Nanobody changes against a bacterial DUF5615 domain-containing protein

The target is a DUF5615 domain-containing protein from Bacteria, and the binder is a nanobody; residues are numbered sequentially along each chain shown.

Target sequence: MRFIADVNIPQLLITRLIDLDHNVLDIKKHNLEISDIEIIKIAKKESRVILTRDKDYIILVQFPRYQVPIIAIRLINQTDTQYITSKVLEFIKNNKESIILNSLTVIRENAATSYQYPL

Starting nanobody, the first working design: QVQLQESGGGLVQPGGSLRLSCAASGLTFNTRIMGWFRQAPGKEREFVAMIFRRTGFTDYADSVKGRFTISRDNGKNTVYLQMDSLKPEDTAVYYCAAFTVNDSPGASPLVSASWGQGTQVTVSS

A model of the two together, with the target as the first chain:
């Protein structure tokens, strides 16, 4: 799968996705001042799933003009990078790519839920 | 509960200007975006402008880009729409909106929209 990782995505998660032969555009390596709207434009143009911890994306993708596939990481523990990485990788392993590519996905401690477009 | 009240609408000639205000109460940290929408008679409500509360970034509908400016006060409880170079096709009821995400564990992430009552803007010669 092709991803774009927002600035707050742990490096461990990015590295593990690349090790699993995913393509990851890491925003930290390009432009730290990039807006959420610009990230959405890149994701549309390059057919990428957005990886983010920012709840602003949850609102944005519910507008048709900003709709893109997204994995929003909404875990209470925001500092344990191994835990965050394992939760995201478990979700990707156990779910169909076709579902992820057409969804707003929210990952929480007790569940990962994909809300298929249109919302 | 988020409550919004618009003001500043009125009648103006083509090429004129108006400044809309939206006073907000009940905003929370989860109220992430505020904006302006408009609805002309017989048409669907359409997006005009938005502002991100965290960053101050803005976006605009193509039809108003360069003519309208969204802004906010220092307390971020009042949002403004400066409308310049007004055209008859800008005639509509203008609504202030606030968008709140439910970030509670186990809750649906679907956004909750709050709307004001609207203020009429009429552009006619």
């Amino acid at each position: 799968m092709r991803f774009i990782a927002d600035v707050n995505i742990p490096q461990l998660l990015i590295t593990r996705l690349i090790d699993l032969d995913h393509n990851v555009l890491d925003i930290k390596k390009h432009n730290l001042e990039i807006s959420d709207i610009e990230i959405i434009k890149i994701a549309k143009k390059e057919s990428r799933v957005i990886l983010t911890r920012d709840k602003d994306y949850i609102i944005l993708v519910q507008f048709p003009r900003y709709q893109v596939p997204i994995i929003a990481i909404r875990l209470i523990n925001q500092t344990d990078t191994q835990y965050i990485t394992s939760k995201v990788l478990e979700f990707i392993k156990n779910n169909k790519e076709s579902i992820i590519l057409n969804s707003l996905t929210v990952i929480r401690e007790n569940a990962a839920t994909s809300y298929q477009y249109p919302l | 509960q988020v409550q919004l009240q618009e003001s500043g609408g009125g009648l103006v000639q083509p090429g004129g200007s108006l400044r809309l205000s939206c006073a907000a109460s009940g905003l929370t940290f989860n109220t992430r975006i505020m904006g302006w929408f408009r609805q002309a008679p017989g048409k669907e409500r359409e997006f005009v402008a938005m502002i991100f509360r965290r960053t101050g970034f803005t976006d605009y509908a193509d039809s108003v880009k360069g003519r309208f400016t969204i802004s906010r006060d220092n307390g971020k409880n009042t949002v403004y729409l400066q409308m310049d170079s007004l055209k008859p096709e800008d005639t509509a009821v203008y609504y202030c909106a606030a968008f709140t995400v439910n970030d509670s564990p186990g809750a649906s992430p679907l956004v909750s929209a709050s709307w004001g009552q609207g203020t009429q803007v009429t552009v006619s010669s």

All structures and binding outcomes described here are computed predictions; none has been measured.

Trial 1. The change is R54M, in CDR2. What R54M produces, where the target is concerned, is predicted binding about level with the working design. R54 forms salt bridges with the target's D54 and D56, while M54 has no steady contact with the target. Methionine carries no charge, so it cannot replace those bridges. The level result suggests that they add little overall, perhaps because the binder's M50 now also reaches the target's L60. The working design keeps R54.

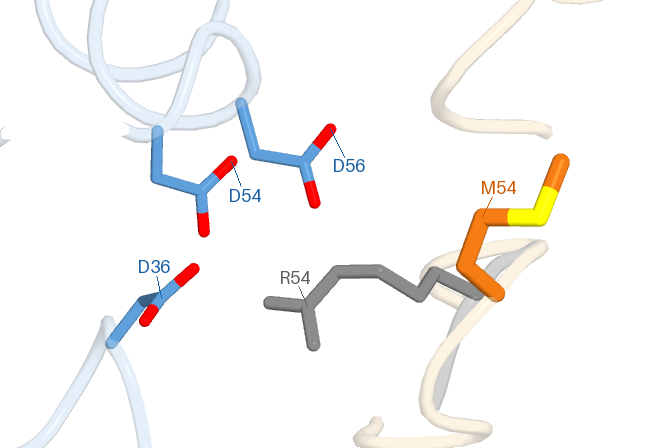
R54M in close-up, with the old side chain gray, the new one orange and the target's D36, D54 and D56 blue. Dashes in these pictures mark polar contacts in a single prediction; the text goes by what most predictions agree on, which may be fewer bonds.

Trial 2. Four changes in CDR3 come together: F99K, N102Q, P109W and L110Q. If you make them in this binder, predicted binding to the target goes down, and by a large margin. In the working design, F99 lies against the target's I59 and F63, and P109 against V106 and Y115, with a hydrogen bond from the P109 backbone to Q62. N102 and L110 only graze R108 and Q62. The model gives no trustworthy placement for the new side chains, so their contacts cannot be compared. One likely problem is the charge of K99 where an aromatic ring met greasy residues, but no change is isolated here. None is carried forward.

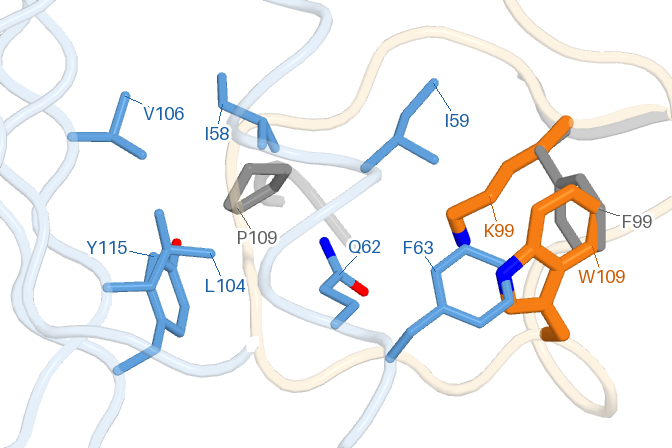
P109W and F99K, with the variant laid onto the earlier design's pose, near the target's I58, I59, Q62, F63, L104, V106 and Y115.

Trial 3. The changes are R32L in CDR1, F57I in CDR2, and S104T and L110D in CDR3. My guess is that this set weakens binding; the predicted drop is plain but not extreme. L32 still lies against the target's K55, D56 and I59, but without arginine's charge it loses the salt bridge with D56. I57 stays against S35, T104 stays at the fringe of R108, and D110 has no steady contact where L110 had brushed Q62. Elsewhere, the binder's D103 loses its salt bridge with K55, and the backbones of P109 and V111 lose their hydrogen bonds to Q62. Fewer polar links may explain the drop, though it cannot be pinned on one change. The working design stays as it was.

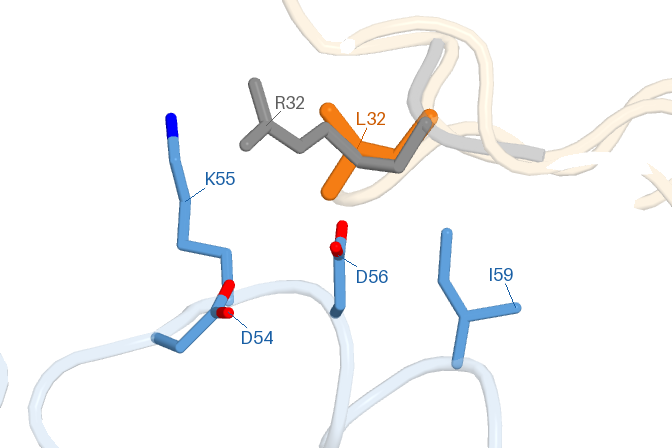
R32L in close-up, with the target's D54, K55, D56 and I59.

Trial 4. The change is L110I, in CDR3. In the event of L110I, affinity for the target will probably stay put. Leucine and isoleucine are both greasy and of the same size, and each makes only marginal contact with the target's Q62. Swapping one for the other therefore probably offers the target nothing new. The working design keeps L110.

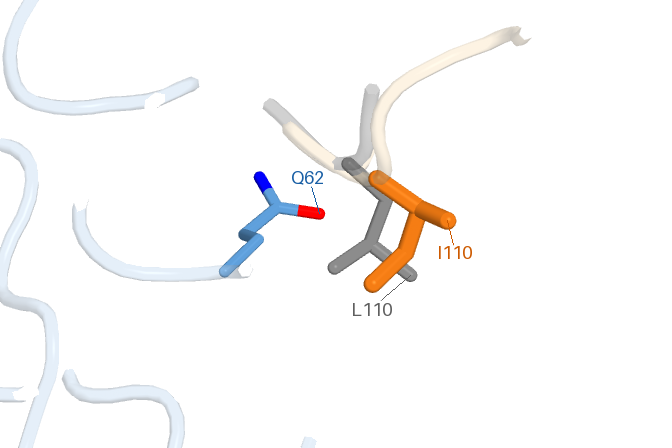
L110I in close-up, with the target's Q62.

Trial 5. Four changes come together: N30Y in CDR1, F57Y and D59P in CDR2, and G106S in CDR3. What they produce, where the target is concerned, is about the same predicted binding. Y30 loses N30's hydrogen bond to the target's K55. P59 still touches I37 but, lacking a charge, gives up D59's salt bridge with R65, along with its hydrogen bond to Y66. In return, Y57 adds a hydrogen bond to S35 and contact with I37, and the binder's L110 reaches I58 and Y115. S106 loses G106's slight contact with R108. Gains and losses may offset each other, but the separate effects are unknown. None of the four is carried forward.

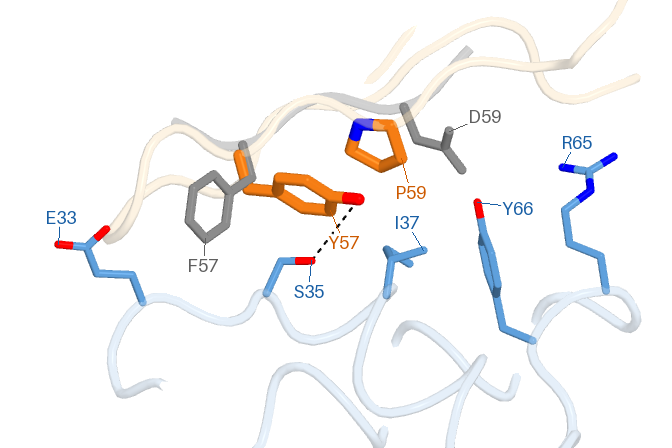
F57Y and D59P in close-up, with the target's E33, S35, I37, R65 and Y66.

Trial 6. The change is F99L, in CDR3. If you make F99L in this binder, predicted binding to the target stays about where it was. L99 lies against the same two target residues as F99, I59 and F63. Both side chains are hydrophobic, which probably matters more here than having an aromatic ring. The binder's I33 loses L60 and its F52 loses D36, while its F37 gains F63. The working design keeps F99.

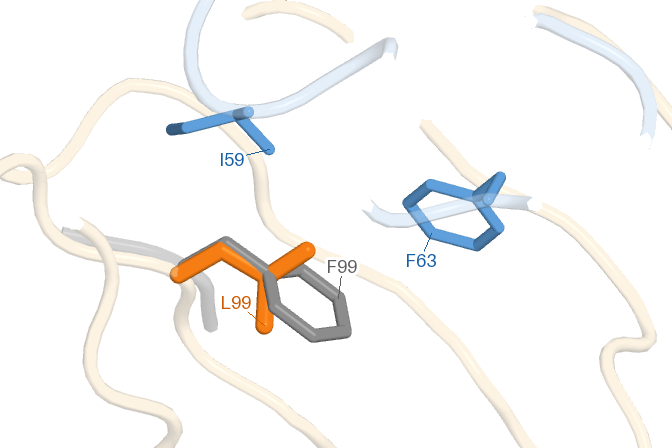
F99L in close-up, with the target's I59 and F63.

Trial 7. The change is F57S, in CDR2. My guess is that F57S strengthens binding, a plain predicted gain. F57 lies against the target's S35, whereas S57 makes only light contact with S35 and D36. A small polar side chain probably suits this polar, acidic edge better than a large greasy ring. The contact list doesn't fully account for the gain: N30 loses its hydrogen bond to K55 and R32 its salt bridge with D56, while M50 picks up F63 and D59 picks up Y66. F57S is carried forward, so S57 now belongs to the working design.

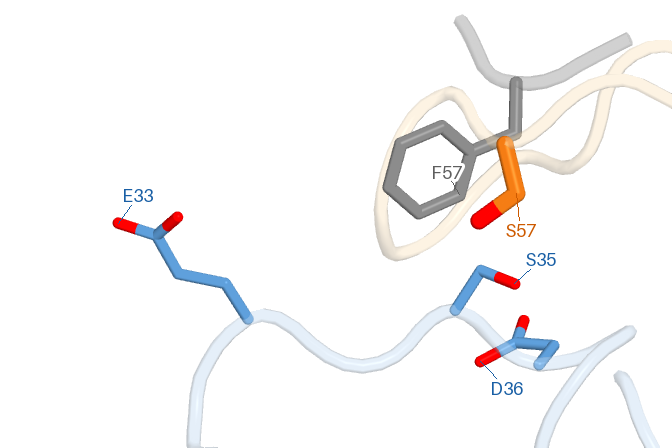
F57S in close-up, with the target's E33, S35 and D36.

Trial 8. The changes are I33L in CDR1, S57T in CDR2, and S104I and L110M in CDR3. In the event of all four, affinity for the target will probably stay about put. L33 keeps I59 but loses I33's contacts with D56 and L60. M110 moves beyond a light touch on Q62 to reach I58, V106 and Y115. T57 and I104 remain marginal, near S35 and I37 and near R108. The binder's N30 and R32 regain their polar links to K55 and D56, while the D103 backbone loses its hydrogen bond to R108. These shifts may balance out, but the set hides what each change does. The working design is unchanged.

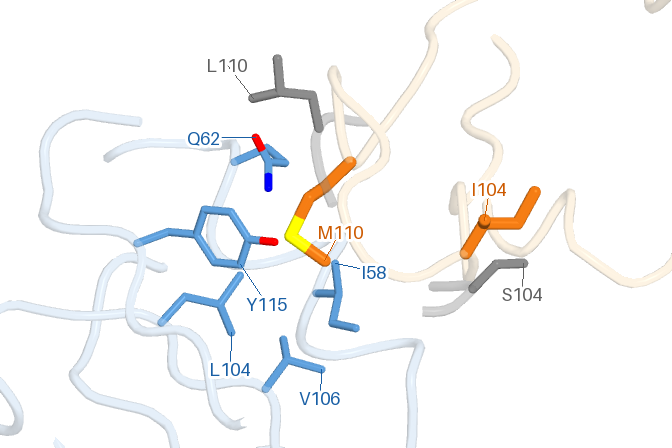
L110M and S104I in close-up, with the target's I58, Q62, L104, V106 and Y115.

Trial 9. The change is S112T, at the end of CDR3. What S112T produces, where the target is concerned, is essentially unaltered predicted binding. Neither S112 nor T112 has a steady contact with the target, and the two side chains are alike in polarity, so little change is to be expected. The one difference nearby is that the binder's P105 no longer rests against R108. The working design keeps S112.

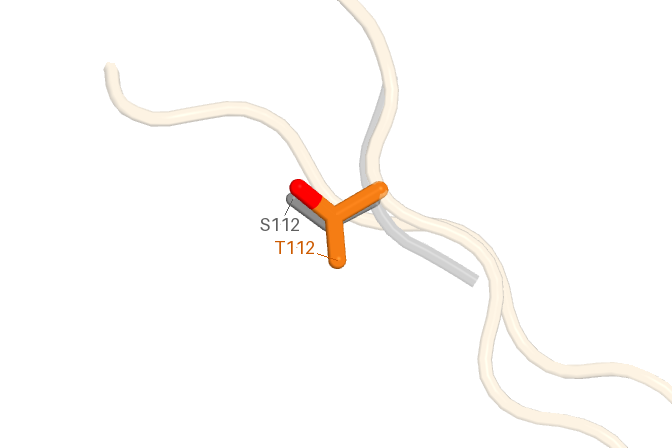
S112T in close-up, where no target residue is close enough to be drawn.

Trial 10. The change is V111Y, in CDR3. If you make V111Y in this binder, predicted binding to the target stays roughly put. Y111 keeps V111's contacts with the target's I59 and Q62, including the backbone hydrogen bond to Q62, and its larger ring also reaches F63. Meanwhile, the binder's V101 loses I58. The extra aromatic contact probably does no more than make up for that loss. The working design keeps V111.

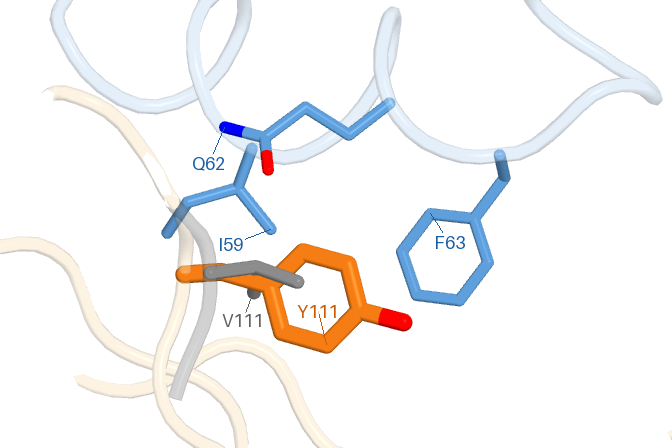
V111Y in close-up, with the target's I59, Q62 and F63.

Trial 11. The change is S57N, in CDR2. My guess is that S57N leaves binding about unchanged. N57, like S57, sits lightly beside the target's S35 and D36. Both are small, uncharged and polar, which is probably why this edge accepts either. In CDR3, the D103 backbone loses its hydrogen bond to R108 and P105 loses contact with the same residue, with no clear predicted cost. The working design keeps S57.

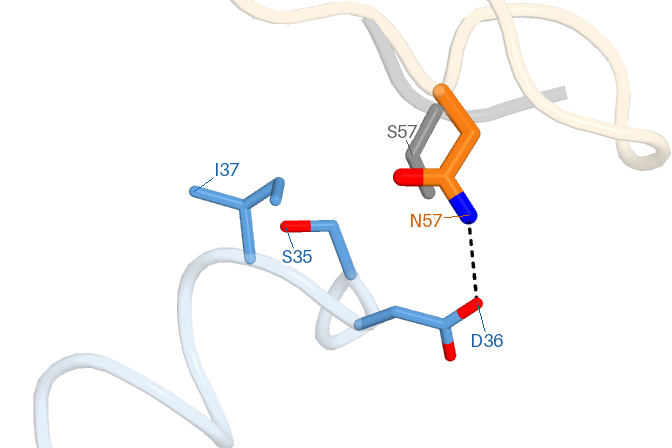
S57N in close-up, with the target's S35, D36 and I37.

Trial 12. The change is T100S, in CDR3. In the event of T100S, affinity for the target will probably decrease, by a plain margin. Both T100 and S100 make only slight contact with the target's I59, so the direct contacts don't explain the drop. Around them, the binder's I33 loses L60, V111 loses I59 and P105 loses R108. Serine lacks threonine's methyl group, and that small loss of bulk may loosen the neighboring greasy contacts. The working design keeps T100.

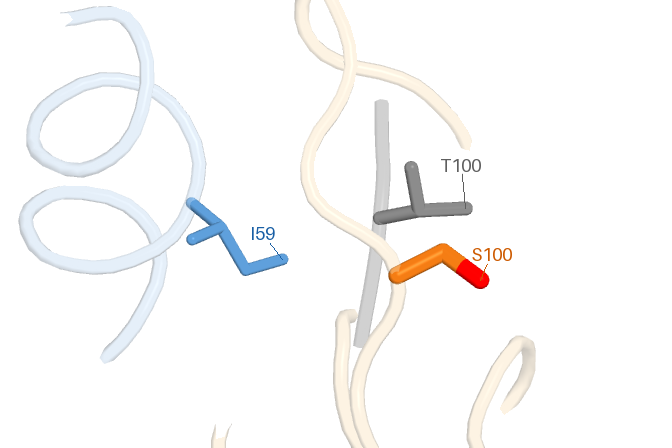
T100S in close-up, with the target's I59.

Trial 13. The change is D103L, in CDR3. What D103L produces, where the target is concerned, is about equal predicted binding. D103 touches K55, forms a salt bridge with R74 and has a backbone hydrogen bond to R108. L103 has no charge to keep the bridge, but it lies against K55, I58 and R74, and the binder's A107 backbone now bonds to R108. Greasy contact probably makes up for the lost charge pairing. The working design keeps D103.

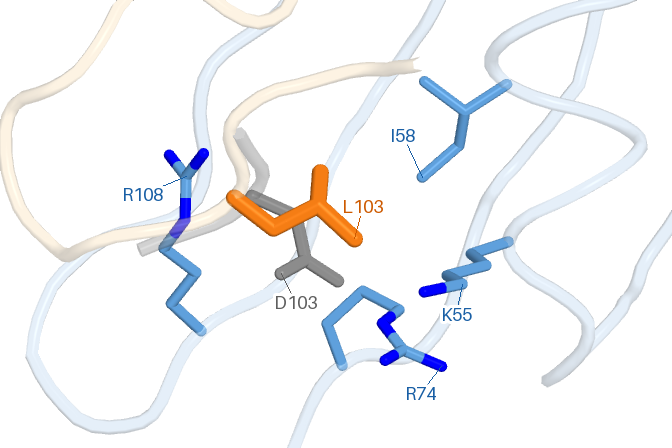
D103L in close-up, with the target's K55, I58, R74 and R108.

Trial 14. The change is S104E, in CDR3. If you make S104E in this binder, predicted binding to the target stays about level. A negative charge near the target's R108 might be expected to help, but E104 stays as marginal to R108 as S104 was, and no salt bridge is seen. Opposite charges probably count for little without closer contact. The working design keeps S104.

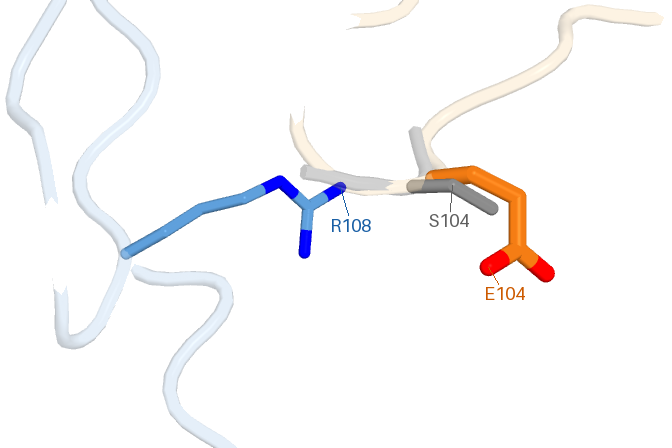
S104E in close-up, with the target's R108.

Trial 15. The change is F52L, in CDR2. My guess is that F52L strengthens binding, again a plain predicted gain. F52 lies against the target's D36, I37 and L60; L52 keeps D36 and L60 and trades I37 for D56. Leucine is smaller but still greasy, which is probably enough for this spot. The binder's R32 also regains its salt bridge with D56 and its contact with I59, although I33, M50 and P105 each lose a contact. F52L is carried forward, joining S57 in the working design.

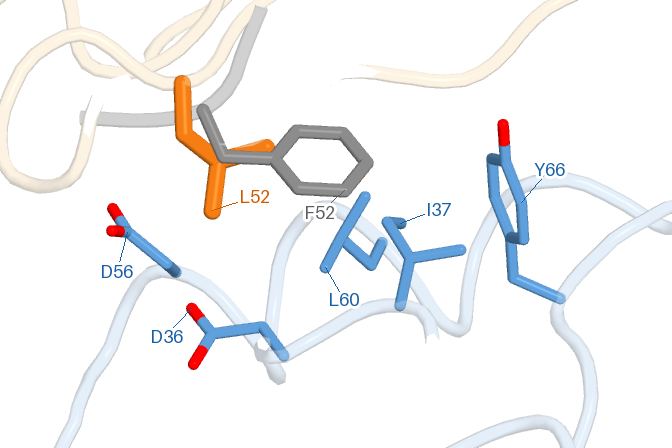
F52L in close-up, with the target's D36, I37, D56, L60 and Y66.

Trial 16. The change is P109R, in CDR3. In the event of P109R, affinity for the target will probably stay about put. P109 touches the target's V106 and Y115, and its backbone bonds to Q62; R109 has no steady target contact. The V111 backbone bond to Q62 goes too, as does L52's contact with L60. In exchange, the binder's F37 reaches F63, V101 reaches K55 and L110 reaches I58. These new contacts, mostly greasy, probably offset the losses. The working design keeps P109.

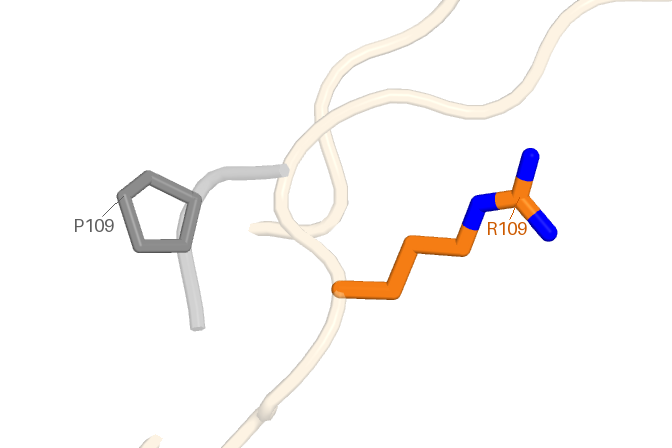
P109R, with the old binder laid onto the new pose; no target residue is close enough to be drawn.

Trial 17. Four changes come together: F29S in CDR1, L52F in CDR2, and P109R and S112T in CDR3. What they produce, where the target is concerned, is tighter predicted binding, by a plain margin. F52 returns and lies against D36, I37, D56 and L60, one more target residue than L52 met. Neither S29 nor T112 touches the target steadily, nor did the residues they replace. R109 again gives up P109's contacts, while F37, V101 and L110 gain F63, K55 and I58. The larger ring at 52 may help, but the gain cannot be assigned: P109R and S112T each made little difference alone, and F29S was never tried alone. All four are carried forward.

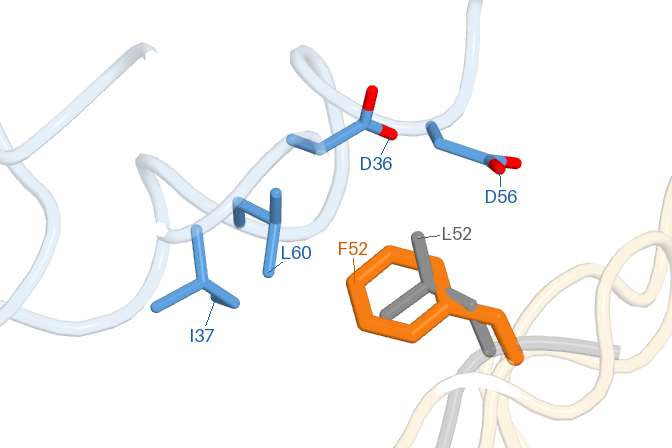
L52F in close-up, with the target's D36, I37, D56 and L60.

The design from trial 17 is the overall best, predicted to bind far better than the starting nanobody. It differs from the start by F29S, F57S, P109R and S112T.

Final design: QVQLQESGGGLVQPGGSLRLSCAASGLTSNTRIMGWFRQAPGKEREFVAMIFRRTGSTDYADSVKGRFTISRDNGKNTVYLQMDSLKPEDTAVYYCAAFTVNDSPGASRLVTASWGQGTQVTVSS

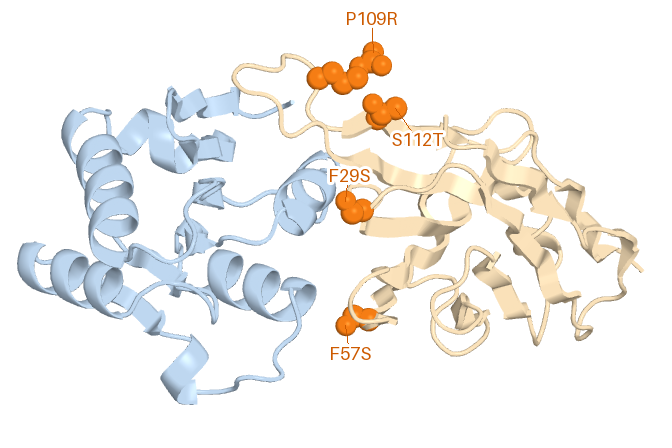
The whole final complex, with the target pale blue, the binder pale orange and the side chains that differ from the start shown as orange spheres.

What the predictions favor for this target is a greasy center with a polar rim. The center is formed by the binder's I33, F52, F99, V101, L110 and V111, which meet the target's I37, I58, I59, L60 and F63. Position 99 accepts phenylalanine or leucine; lysine appeared only in a group that fared far worse. Position 52 also takes either, since the change to leucine and the later group restoring phenylalanine were both predicted to help. At 110, leucine, isoleucine and methionine hold up, whereas glutamine and aspartate appeared only in losing groups, so polar residues there are a risk rather than a proven fault.

At the rim, position 57 favors a small polar side chain beside S35 and D36: serine improved on phenylalanine, and asparagine did as well as serine. R32, R54, D59 and D103 can pair with charged target residues, but the pairings at 54 and 103 look dispensable, since uncharged replacements held level. The cases of R32 and D59 were never isolated. Position 109 can lose its target contacts without a clear penalty when arginine replaces proline. T100 is best left alone, as even the small step to serine was predicted to cost affinity. Above all, a new charge or a larger side chain should not be expected to help unless it makes useful contact without costing others nearby.